# Fitting a helical minibinder to a DUF3303 protein

The site on this target, a DUF3303 domain-containing protein from Streptomycetaceae, posed a problem of mixed chemistry. A binder had to cover greasy side chains on helices and strands while accommodating the charged and polar groups around them.

Target sequence: MRVLLTVQMDTEKANKAITGKTLAHTMKSVFERIKPEAAYFGTKDGMRTAYVVFELDEPSDIPTVAEPFFQDLGAKVTFMPVMNFDEVQAGLQKVGAS

Starting minibinder, 91 residues: SESKAEKILREVKELLEAAMLISAKMPGYFDDKTLDLQMKVGDLAFRLEQAKEKGASEEELEKIAEEYLDVVIELLEYLIEIYKKKKKENS

Every structure and binding outcome here came from computation, not measurement. A script chose the swaps, all in the binder, and each mutant was compared with the working design, the best one found up to that point.

## Q38S

Gln38, in the binder's second helix, rested against target Phe41. Modeling suggested that, upon the swap to serine, the binder gained affinity. Ser38 still met Phe41, so the shorter side chain may have kept the contact while crowding the ring less. This mutant became the working design.

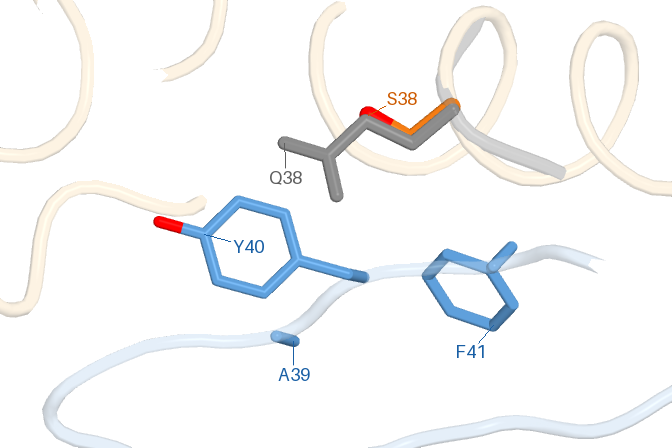
Q38S beside target Ala39, Tyr40 and Phe41, with the old side chain gray, the new one orange and the target's residues blue. These views use one predicted model apiece and draw its polar contacts as dashes; the discussion ignores those that don't recur across predictions.

## M39I

Met39, in the binder's second helix, lay against target Ala24, Met27 and Phe41. Given isoleucine there, the binder was expected to bind about as well as before. Ile39 kept target Ala24 and Phe41 and exchanged Met27 for Leu23, apparently an even trade of hydrophobic contacts. The swap was not adopted.

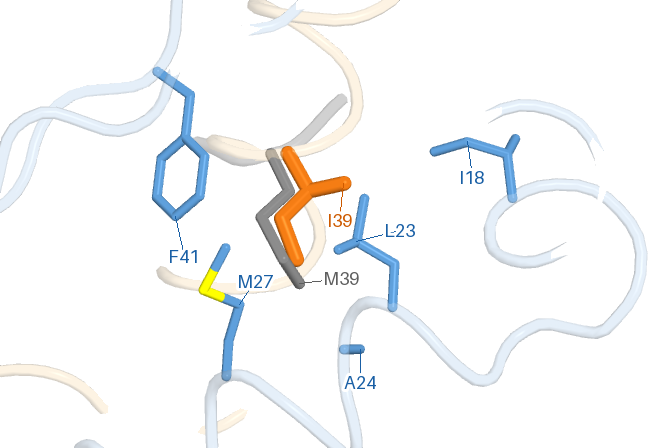
M39I among target Ile18, Leu23, Ala24, Met27 and Phe41.

## T34I+I80K

Neither Thr34 in the binder's second helix nor Ile80 in its third had a lasting contact with the target. The predicted consequence of swapping both was that binding improved. Ile34 and Lys80 also stayed off the target, so the contacts offered no explanation, and neither swap could be credited alone. Both entered the working design.

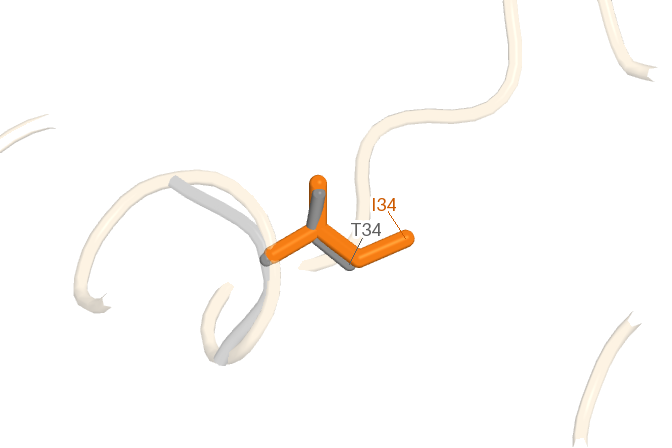
T34I, with no target residue close enough to be drawn.

## E53K+E66K

These swaps reversed the charges of binder Glu53 and Glu66, in the second and third helices, neither of which steadily touched the target. Modeling suggested that the binder retained its affinity. Lys53 only grazed target Gly46 and Lys66 found no partner, probably too little change to matter. The working design stood.

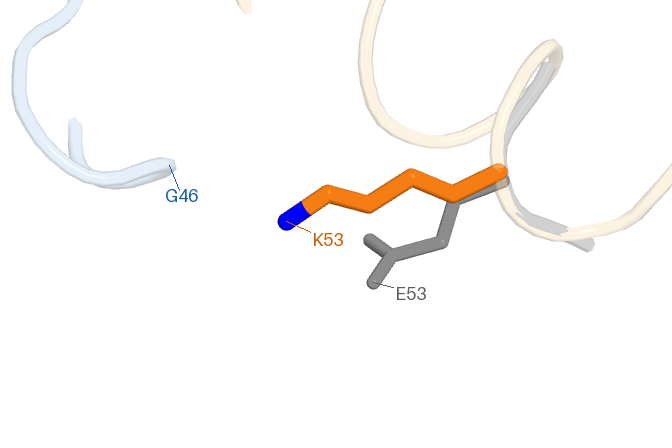
E53K near target Gly46.

## F30M

Phe30, in the loop between the binder's first two helices, sat against target Pro36, Ala38 and Ala39. With methionine in its place, the binder was predicted to bind much the same. Met30 only brushed target Phe31 and Ala39, which suggested that the ring's close packing was dispensable. The working design kept Phe30.

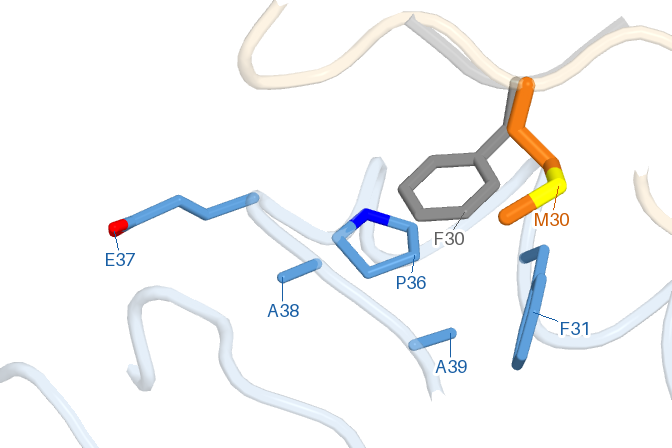
F30M beside target Phe31, Pro36, Ala38 and Ala39.

## F30K+E49H

Binder Phe30, lying against target Pro36, Ala38 and Ala39, became lysine. Binder Glu49, whose place in the second helix let it hydrogen-bond to target Thr43, became histidine. Predicted binding worsened greatly, and the mutant could not be placed reliably on the target. A charge on a nonpolar patch, loss of the glutamate, or both could have been responsible. Neither swap was kept.

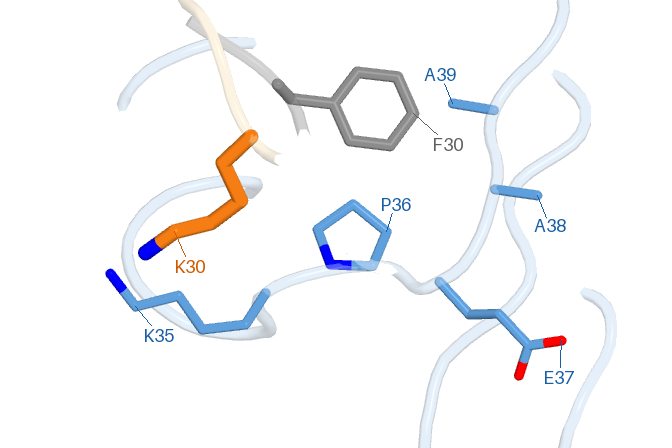
F30K laid onto the earlier design's pose, near target Pro36, Ala38 and Ala39.

## F30L+F46E

Here the binder's loop residue Phe30 became leucine, while Phe46, in its second helix, became glutamate. The latter ring had nestled among target Thr11, Gly46, Met47 and Arg48. Modeling suggested that the binder lost much of its affinity, and no dependable bound arrangement emerged. Since position 30 had tolerated methionine, the likelier culprit was a carboxylate, costly to strip of water, in the space that Phe46 had filled. The swaps were not tested separately, and both were discarded.

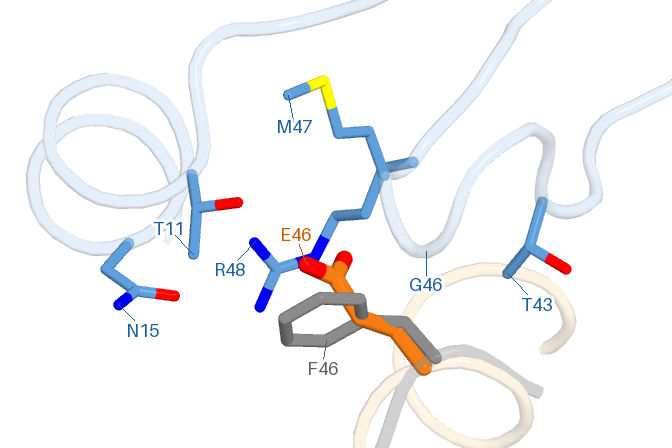
F46E laid onto the earlier design's pose, among target Thr11, Gly46, Met47 and Arg48.

## E49S

Binder Glu49 both hydrogen-bonded to target Thr43 and leaned against it. Given serine instead, the binder was expected to bind worse. Ser49 lost both interactions and merely skimmed target Gly46. Serine can form hydrogen bonds, but here it was presumably too short to reach the threonine, and it lacked the negative charge. Glu49 stayed.

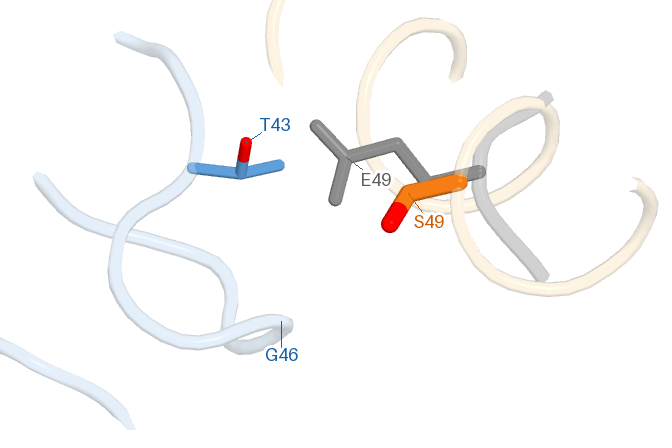
E49S beside target Thr43 and Gly46.

## S3T

Ser3, near the binder's amino terminus, had no regular partner on the target. When it became threonine, predicted binding held. Thr3 was equally uninvolved, so its extra methyl group probably had nothing to act on. The swap was not carried forward.

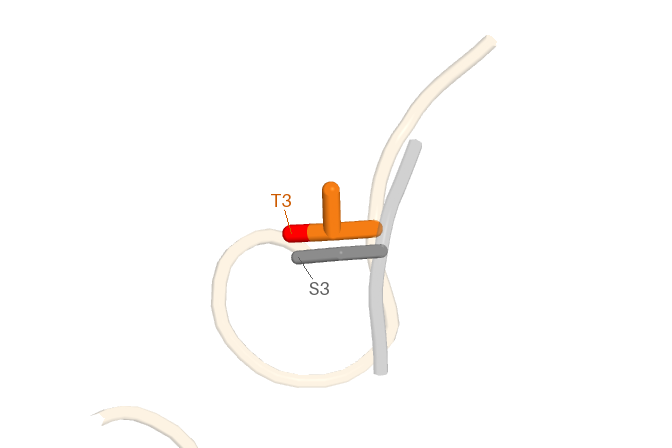
S3T, with no target residue near enough to show.

## S38L+F46Y

Both swaps enlarged residues of the binder's second helix: Ser38, against target Phe41, and Phe46, among target Thr11, Gly46, Met47 and Arg48. Modeling suggested that the binder lost affinity. Leu38 still met Phe41, but Tyr46 kept only target Gly46 and Arg48. Elsewhere, binder Met39 picked up target Leu23, and binder Leu35 let go of target Met27. The added hydroxyl, the bulkier leucine or both may have shifted the helix. The pair was dropped.

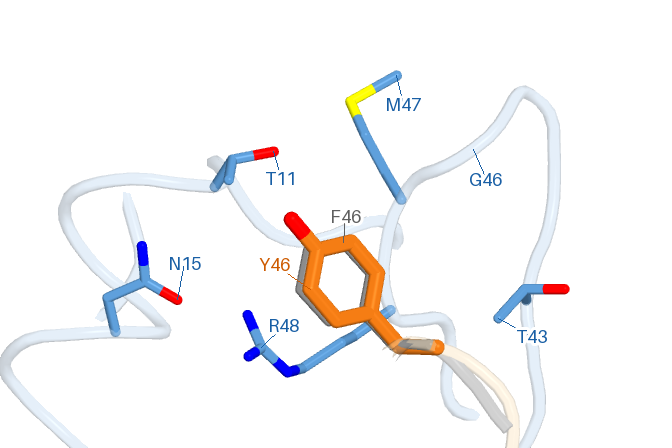
F46Y among target Thr11, Gly46, Met47 and Arg48.

## E49R

This swap reversed the charge of binder Glu49, the partner of target Thr43. With arginine there, the binder was predicted to bind far worse. Arg49 still hydrogen-bonded to Thr43 but now lay against target Gly46, so a hydrogen bond alone seemed insufficient. Serine and arginine had both given up the negative charge and the snug fit to Thr43, and arginine may also have been repelled by target Arg48. The glutamate was retained.

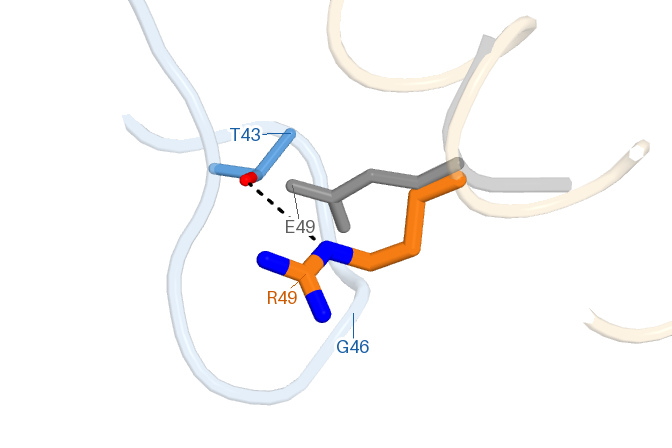
E49R beside target Thr43 and Gly46.

## L35F+A45S

In the binder's second helix, Leu35 fitted among target Met27, Lys28, Phe31 and Phe41, while Ala45 just reached target Thr43. The computed consequence of swapping both was much weaker binding. Phe35 gained target Ala24 but lost Phe41, and binder Met39 moved from target Ala24 to Leu23. Ser45 remained marginal. The ring perhaps fitted poorly where leucine had sat, although a cost from the serine could not be excluded. Neither was kept.

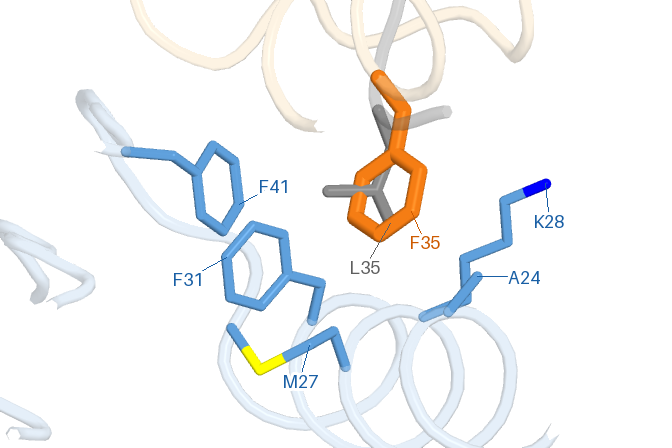
L35F among target Ala24, Met27, Lys28, Phe31 and Phe41.

## P27V+F46P

Binder Pro27, in the loop, lightly touched target Glu37, and binder Phe46 lay against target Thr11 and the loop from Gly46 to Arg48. Modeling suggested that, upon these swaps, affinity fell sharply, with no trustworthy placement from which to read contacts. Proline lacks a backbone amide hydrogen, so it could have disturbed the second helix as well as removing the ring. Valine might also have loosened the binder's loop. Both were set aside.

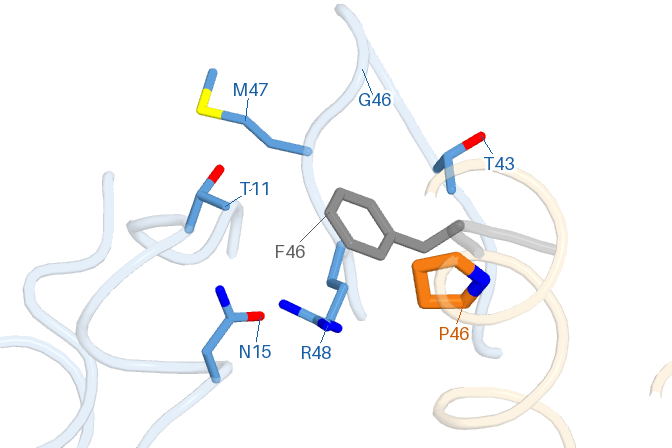
F46P laid onto the earlier design's pose, near target Thr11, Gly46, Met47 and Arg48.

## F30M+M39I

This mutant combined two earlier swaps, at binder Phe30, against target Pro36, Ala38 and Ala39, and binder Met39, against target Ala24, Met27 and Phe41. Given both, the binder was expected to bind better. Met30 brushed target Phe31 and Ala39, and Ile39 met target Leu23, Ala24 and Phe41, just as in the single mutants. The contacts therefore did not explain why two individually neutral swaps helped together, though M39I had been tried alone only before T34I+I80K was adopted. Both joined the working design.

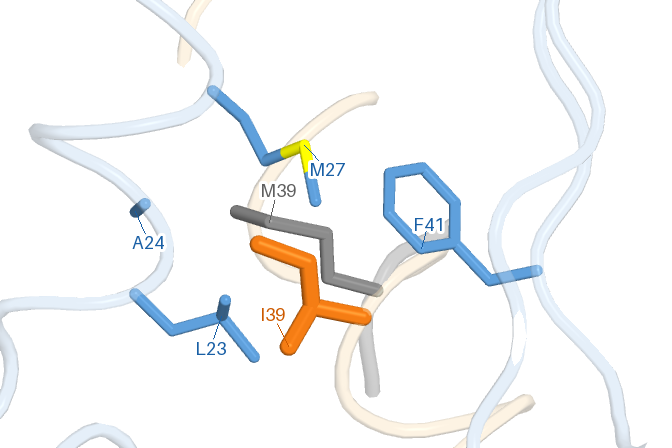
M39I beside target Leu23, Ala24, Met27 and Phe41.

## M20K+A24T

In the binder's first helix, Met20 rested on target Tyr40 and Ala24 grazed the same residue. With lysine and threonine in their places, predicted binding worsened. Both contacts persisted, so no lost partner accounted for the result. The tyrosine may have preferred an uncharged neighbor, or the beta-branched threonine may have suited the helix less well. The pair was rejected.

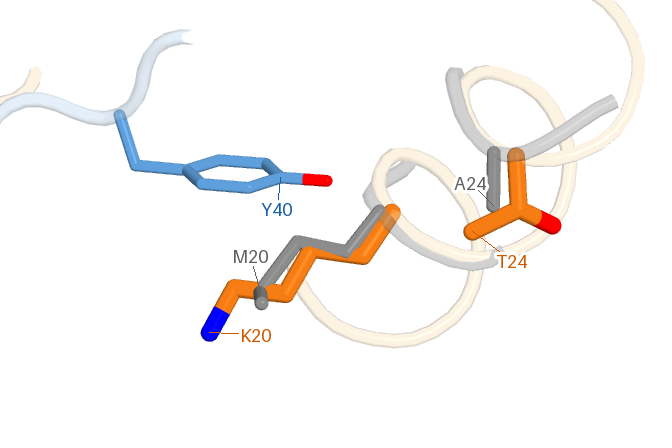
M20K+A24T beside target Tyr40.

## A18G+E62V

Ala18, in the binder's first helix, and Glu62, in its third, made no sustained contact with the target. Modeling suggested that the mutant retained its affinity. Gly18 and Val62 also lay outside the interface, which probably explained the indifference, even though both residue types generally favor helices less. The working design was unchanged.

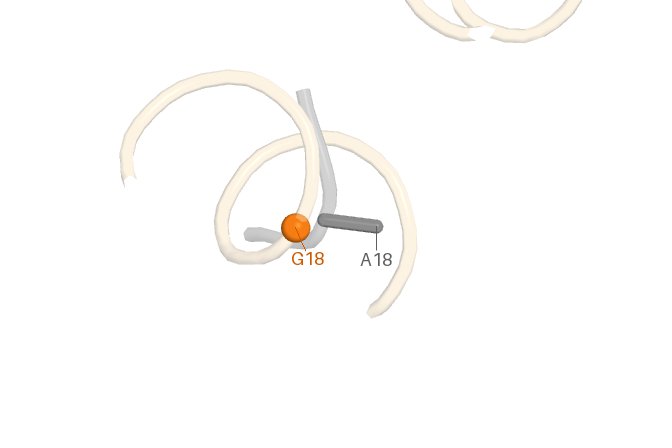
A18G, with no target residue within drawing range.

## V41M

Val41, in the binder's second helix, made glancing contact with target Phe41. Given methionine there, the binder was predicted to bind worse. Met41 held no stable contact with the target, so its extra length bought nothing and may have disturbed the binder's own packing. Valine stayed.

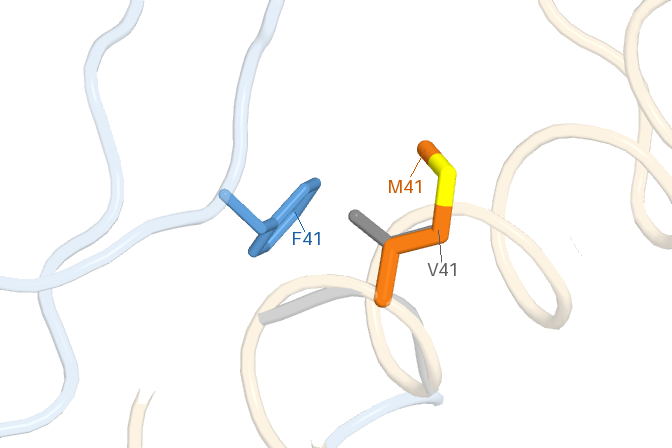
V41M near target Phe41.

## A19I+E66K

Binder Ala19, in the first helix, and Glu66, in the third, had no consistent partners on the target. With isoleucine and lysine there, predicted binding held. Neither new residue engaged the target, and although binder Ser23 settled against target Tyr40, that contact brought no evident benefit. The swaps were not adopted.

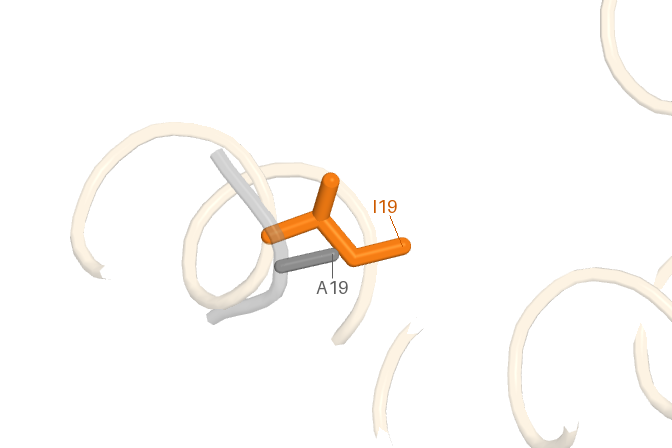
A19I, with no target residue close enough to appear.

## The best design and what the target wanted

The best design overall was the F30M+M39I mutant, which carried F30M+T34I+Q38S+M39I+I80K relative to the start. It was predicted to bind far better than the starting design, and its interface was modeled with confidence.

Final sequence: SESKAEKILREVKELLEAAMLISAKMPGYMDDKILDLSIKVGDLAFRLEQAKEKGASEEELEKIAEEYLDVVIELLEYLKEIYKKKKKENS

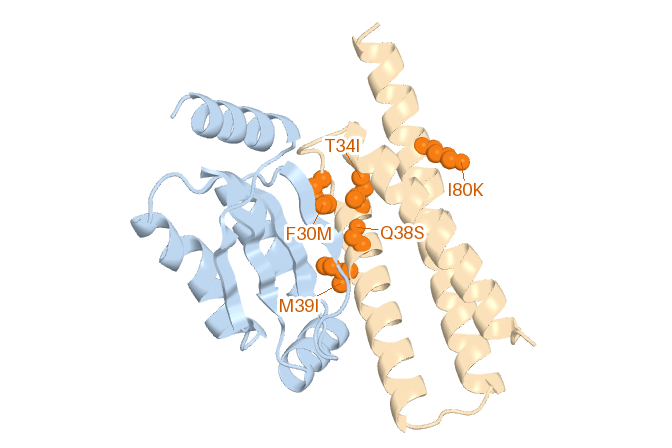
The whole final complex, with the target pale blue, the binder pale orange and the side chains that differ from the start as orange spheres.

The predictions favored an interface carried mainly by the binder's second helix. Its aliphatic Leu35 and Ile39 together covered the target's hydrophobic patch of Leu23, Ala24, Met27, Phe31 and Phe41, with a small serine at binder position 38 alongside. Isoleucine at 39 showed an advantage only when paired with methionine at binder position 30. Farther along, the models favored phenylalanine at 46, against target Thr11 and the Gly46 to Arg48 loop, although every replacement there came with a second swap. The case for glutamate at 49, facing target Thr43, rested more directly on single swaps.

Several contacts framed this core. Binder Met20 lay on target Tyr40, binder Asp32 and Asp43 formed salt bridges with target Lys28 and Arg48, respectively, and binder Gly28 made a backbone hydrogen bond to target Glu37. The aspartates and the glycine were never varied, so their worth remained untested.

The predictions argued against a short or positive side chain at binder position 49 and against methionine at 41. Less certainly, because the swaps came in pairs, they disfavored extra bulk at 35 or 38, lysine at 20 or 30, and glutamate, proline or tyrosine at 46. Overall, they favored closely fitted nonpolar side chains over the target's greasy surface, with acidic ones facing its polar and basic rim.